Q: The target is a CheY-like receiver protein from Alphaproteobacteria: MRPDIANDVTVLIVEDEPLVLDMISQELTDQGFSVLEADTAEAALSIIQSGQSVDVLFTDIRLPGEMDGWRLAATVRECKPELPVIYATGYTVERAEQVPGSVFLKKPYRPSAIAETIRTLMGAGNGRAN

The starting design is a 79-residue minibinder: HGESEEERELRKKIRFFMFGFLTFREYIKEKGKKYKNKEELFEDAKEFLLKNENYSKHVKEDEEIVDKAFEYIYKRIFQ

This is the structural model for those sequences.
């Protein structure tokens, strides 16, 4: 059994397509993470404002409604300035709207890359200056 | 649980290809692509994955699993 940070990490997944959301949730659960699910940016904000523990935001850039993943992440960072953010991106991304220190996963990514990316972000963000 | 190692590995491989095909579905919706039949759709879906470095080798190596994953997705989201 390897040491794994996943047991203490909750990922908020923001994805409007139910089959994709379920697949991401299954992958992260299989890797030991706790997951919270939202199908809109507004639902994601509700979860965060409810006081539930969220350690990572994993969001699609394109979301239904008026708030996309760019704006969602920026809004969340106003209350959680250090929250790690991963964007799932399609084929065309030319706008530099990402919050500082965030990363992209370009579709179609390997499902295992989600957990790998989270572990990298959590390790890199553990307060080490150099 | 009652899931064997072989069953878990198969499930993970099917999930891998299903992610790829779900991304393909997003792509063709954005492009407005239409297909005459299931076979034409499947061939374009495979070509889509073959162009991606994360998938290309696996598509070639795991043809039966690719077929199974596509059949599952086809019944749920392409009909």
């Amino acid at each position: 059994m390897r040491p794994d940070i996943a047991n203490d990490v909750t990922v908020l997944i923001v994805e409007d397509e139910p089959l994709v959301l379920d697949m991401i949730s299954q992958e992260l659960t299989d890797q030991g993470f706790s997951v919270l699910e939202a199908d809109t940016a507004e639902a994601a904000l509700s979860i965060i404002q409810s006081g539930q523990s969220v350690d990572v935001l994993f969001t699609d850039i394109r979301l239904p409604g008026e708030m996309d993943g760019w704006r969602l992440a920026a809004t969340v960072r106003e209350c959680k300035p250090e929250l790690p953010v991963i964007y799932a991106t399609g084929y065309t991304v030319e706008r530099a709207e990402q919050v500082p220190g965030s990363v992209f996963l370009k579709k179609p990514y390997r499902p295992s890359a989600i957990a790998e990316t989270i572990r990298t972000l959590m390790g890199a963000g553990n307060g080490r200056a150099n | 649980h009652g899931e064997s190692e072989e069953e878990r590995e198969l499930r993970k491989k099917i999930r891998f290809f299903m992610f790829g095909f779900l991304t393909f579905r997003e792509y063709i919706k954005e492009k407005g692509k239409k297909y005459k039949n299931k076979e034409e759709l499947f061939e374009d879906a495979k070509e889509f994955l073959l162009k991606n470095e994360n998938y290309s080798k696996h598509v070639k190596e795991d043809e039966e699993i690719v077929d199974k994953a596509f059949e599952y997705i086809y019944k749920r989201i392409f009909q």

How does it sit?

A: Mainly on its first helix. Binder M18, F19 and L22 cover a hydrophobic patch formed by target L19, V20, M23 and P111. Around it, binder R11, R15 and R25 pair with acidic side chains, and E26 and E30 with basic ones. Binder F48 and the following loop lie against the target loop around P108. All structures and outcomes here come from computation, with no laboratory measurement behind them.

Q: What happens with Y27M+E30W?

A: Binder Y27 rests on target Y91, and E30 forms a salt bridge with target R62. The pair is predicted to be tolerated, leaving the baseline as it is. Both new side chains touch Y91, and tryptophan also lies against R62, so packing may offset the lost bridge.

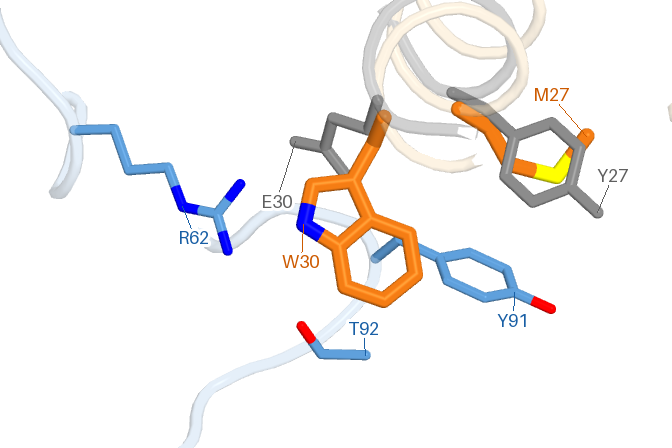
Y27M+E30W near target R62, Y91 and T92, with old side chains gray, new ones orange and target residues blue. These views use one predicted model apiece and draw its polar contacts as dashes; the text follows the consensus of the predictions, so the two can differ.

Q: And F16K+Y55W?

A: Binder F16 touches target R110 and P111, while loop residue Y55 touches target P108. This candidate is expected to hurt. Lysine keeps only P111, and tryptophan just grazes the target loop. Repulsion from R110 or a poorly fitting ring could be responsible.

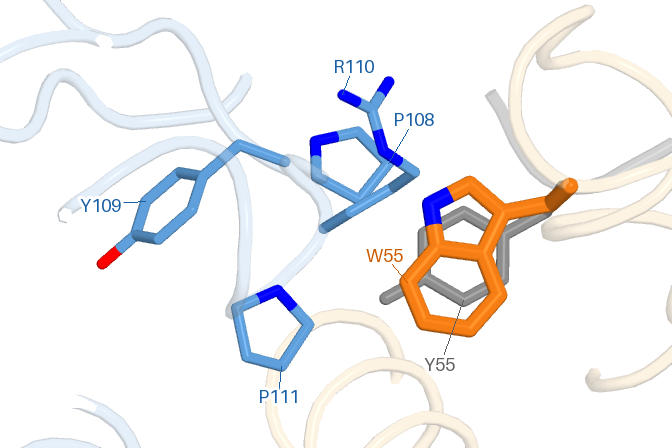
Y55W beside target P108, Y109, R110 and P111.

Q: What about F16Y+T23D?

A: Binder F16 lies on target R110 and P111, and T23 on target K107 and P108. The predicted effect is neutral. Tyrosine preserves the ring's contacts, which may help, although aspartate keeps only P108 and binder E26 loses its bridge to K107.

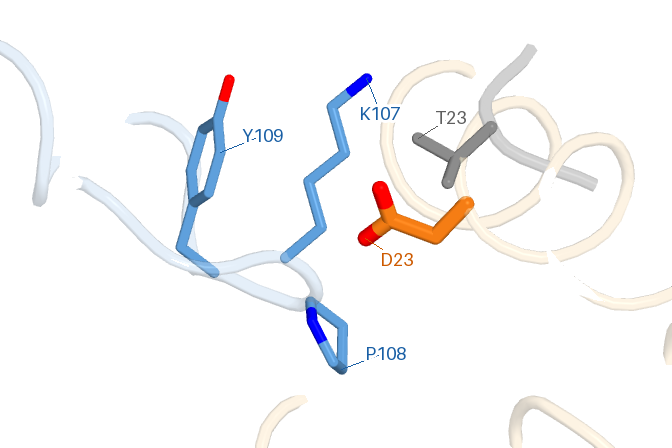
T23D beside target K107, P108 and Y109.

Q: How does T23Y fare alone?

A: Replacing the threonine against target K107 and P108 is predicted to be tolerated. Tyrosine retains both and hydrogen-bonds to target Y109, so there seems to be room, though the added contact brings no clear gain.

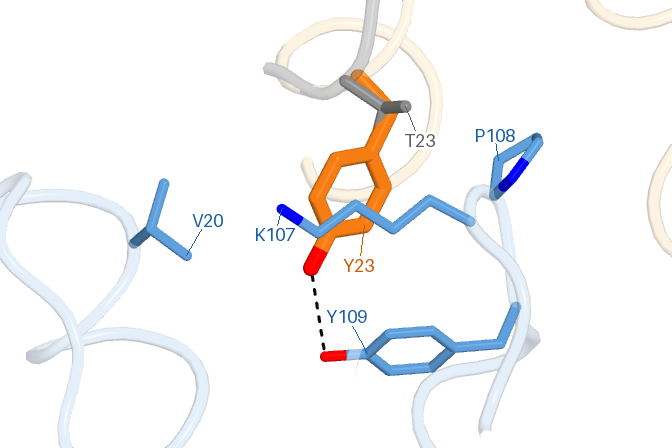
T23Y with target V20, K107, P108 and Y109.

Q: What does L22Q+N54F do?

A: Binder L22 touches target L19 and V20, and loop residue N54 meets target R110, hydrogen-bonding through its backbone. The calculation has no clear preference. Glutamine keeps V20, and phenylalanine touches R110 without the bond. Binder M18 now reaches target L19, perhaps compensating.

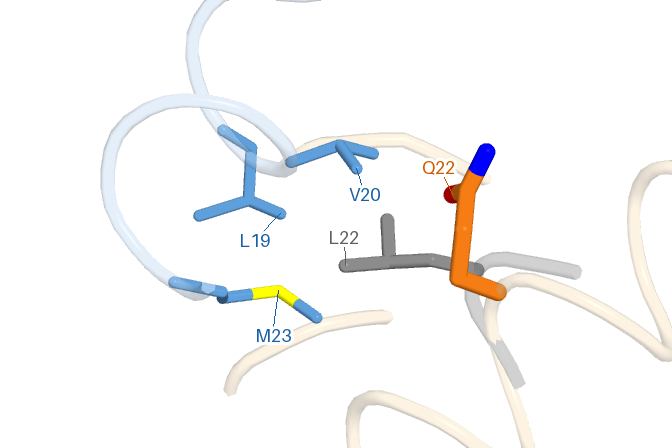
L22Q beside target L19, V20 and M23.

Q: And F48M, in the second helix?

A: Binder F48 spans target Y91 and P108. The candidate is predicted to bind more weakly. Methionine reaches only Y91, suggesting that the flat ring fills this space better.

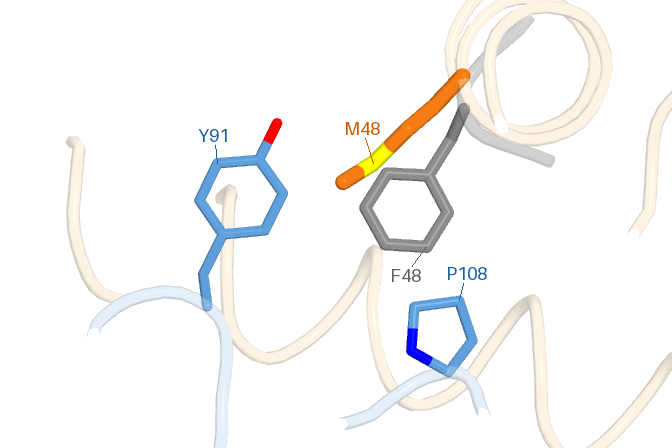
F48M with target Y91 and P108.

Q: What about the same swap in the first helix, F19M?

A: Binder F19 sits on target V20, M23 and P111. Here the predicted effect is neutral. Methionine touches target M23, Y109 and P111, so a flexible hydrophobic chain can apparently stand in.

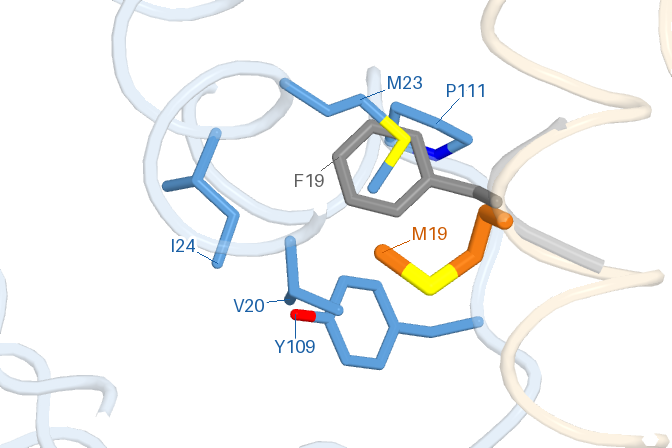
F19M among target V20, M23, I24, Y109 and P111.

Q: How does F48D compare with the baseline?

A: It removes the ring lying on target Y91 and P108, and is disfavored by the calculation. Aspartate makes no lasting contact, probably being too short and polar for those surfaces.

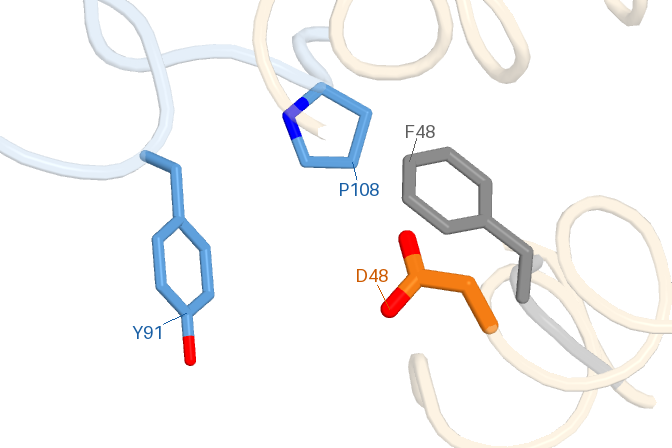
F48D with target Y91 and P108.

Q: And R25K+N54Y?

A: Binder R25 pairs with target E17, and N54 touches and hydrogen-bonds to target R110. The predicted effect is negative. Lysine has no stable partner, while tyrosine only rests against R110. Since the candidate containing N54F was tolerated, the lost salt bridge is the likelier cause.

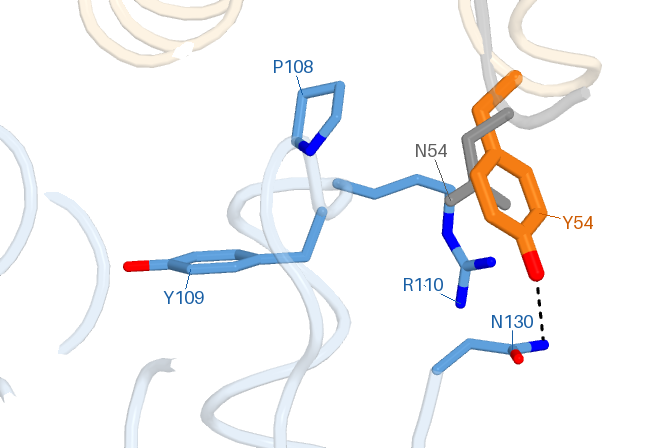
N54Y near target P108, Y109, R110 and N130.

Q: What comes of F19W+Y27A?

A: Binder F19 covers target V20, M23 and P111, and Y27 meets target Y91. This is predicted to be severely damaging. Tryptophan adds target I24 and Y109, and alanine still touches Y91, so the contacts explain little. Crowding at binder position 19 or thinner packing at 27 may matter.

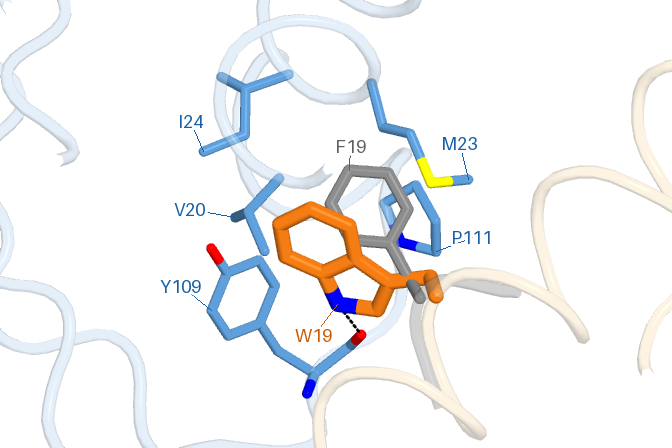
F19W among target V20, M23, I24, Y109 and P111.

Q: What about K68M, in the fourth helix?

A: Binder K68 has no persistent contact with the target. The change is expected to help, and it joins the baseline. Methionine makes no such contact either, so any benefit is presumably indirect.

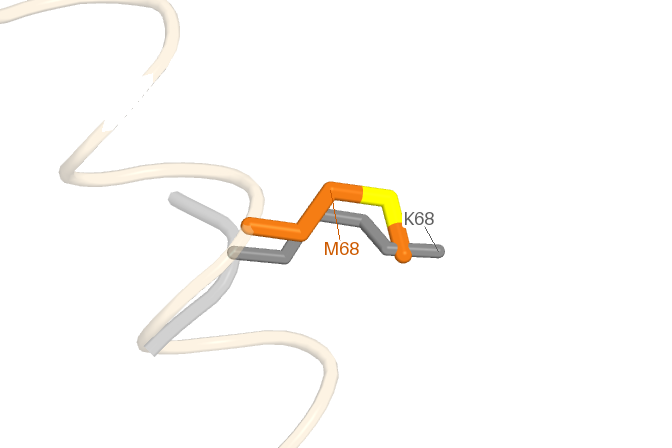
K68M, with no target residue close enough to draw.

Q: And F19H on that baseline?

A: Binder F19 now touches target M23, I24, Y109 and P111. The candidate is predicted to bind more weakly. The binder shifts, histidine meets target V20, M23, P108 and Y109, and binder R15 loses its bridges to target E27 and D30. A polar ring probably suits this greasy patch poorly.

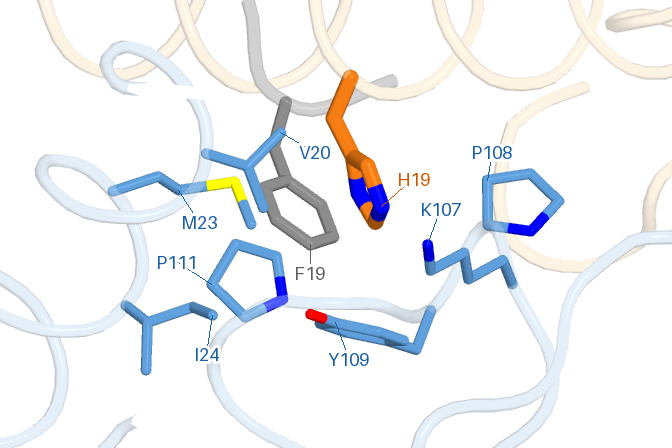
F19H amid target V20, M23, I24, P108, Y109 and P111.

Q: What does F16T+D44K do?

A: Binder F16 rests on target R110 and P111, while D44, in the second helix, has no regular target partner. The calculation strongly favors the pair, and both are carried forward. Threonine keeps the same contacts, lysine gains none, and binder F19 adds target V20. A smaller residue may let the helix settle, or the charge reversal may act indirectly; their effects cannot be separated.

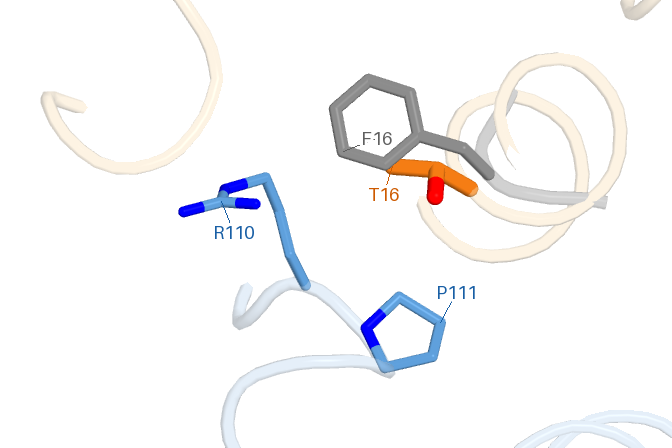
F16T beside target R110 and P111.

Q: How about T23W+Y55V?

A: Binder T23 touches target K107 and P108. Binder Y55 now lies along target P108 to R110, hydrogen-bonding to the Y109 backbone. The predicted effect is strongly negative. No reliable arrangement of the complex emerges, so excess bulk and a lost tyrosine anchor are only guesses.

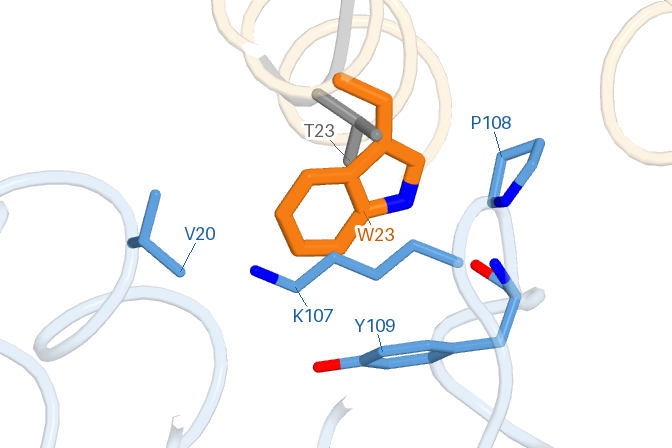
T23W with target V20, K107, P108 and Y109.

Q: What does F19H do on the current baseline?

A: Binder F19 covers target V20, M23, I24, Y109 and P111. The change is expected to hurt badly. Histidine touches M23, P108 and Y109, while binder T16 loses its contact with target R110, and N54 its hydrogen bond. Hydrophobic packing here may steady the neighboring interface.

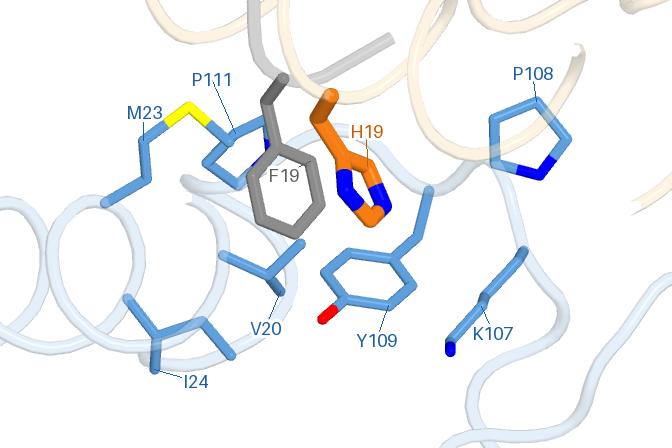
F19H with target V20, M23, I24, P108, Y109 and P111.

Q: And K12F+T23L?

A: Binder K12 lies against target D30, and T23 against target K107 and P108. This candidate is predicted to bind more tightly and becomes the baseline. Phenylalanine stays on D30, leucine meets target P108 and Y109, and binder R25 loses its salt bridge. Leucine plausibly suits those rings, but neither change is isolated.

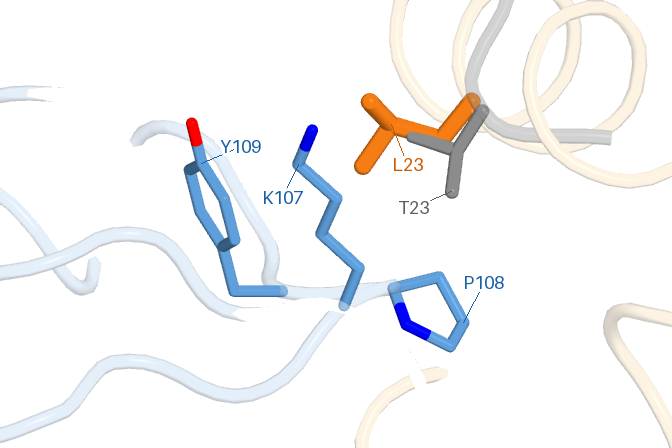
T23L beside target K107, P108 and Y109.

Q: What about L23T+R25L?

A: Binder L23 touches target P108 and Y109, while R25 now lacks a steady partner. The pair is heavily disfavored by the calculation. Threonine keeps only P108, and the new leucine finds no lasting contact. Lost packing may contribute, as may removing positive charge near target E17.

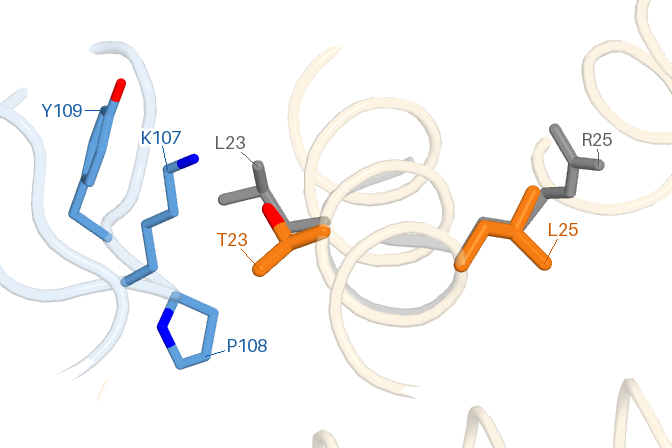
L23T+R25L with target K107, P108 and Y109.

Q: Which design comes out best overall?

A: The one carrying K12F+F16T+T23L+D44K+K68M, predicted to bind far more tightly than the start, with a confidently modelled interface.

Its sequence is: HGESEEERELRFKIRTFMFGFLLFREYIKEKGKKYKNKEELFEKAKEFLLKNENYSKHVKEDEEIVDMAFEYIYKRIFQ

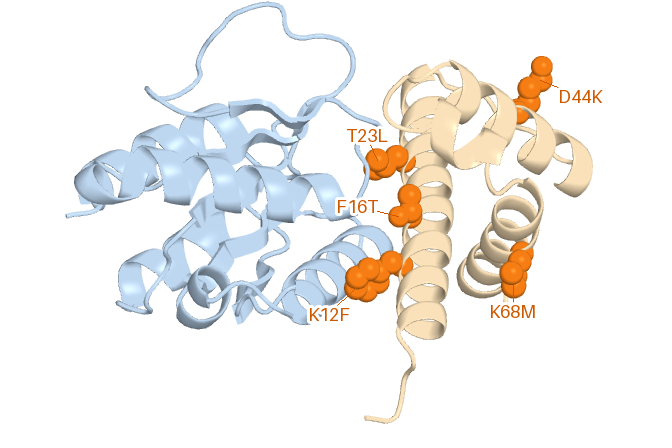
The final complex, with the target pale blue, the binder pale orange and changed side chains as orange spheres.

Q: What does this target want from a binder?

A: The predictions favor a hydrophobic helix face over target L19, V20, M23 and I24, centered on phenylalanine at binder position 19, where methionine is tolerated. Along target P108 to P111, they favor binder T16, L23 and Y55, although that evidence comes from paired changes. Binder F48 supplies a ring against target Y91 and P108. At the edges, the best model pairs binder R11 and R15 with target D30, R15 also with target E27, E26 with target K107, E30 with target R62, and R76 with target D22.

The predictions argue against histidine at binder position 19 and methionine or aspartate at 48. Less certainly, they discourage replacing binder R25 or Y55, or combining F19W with Y27A.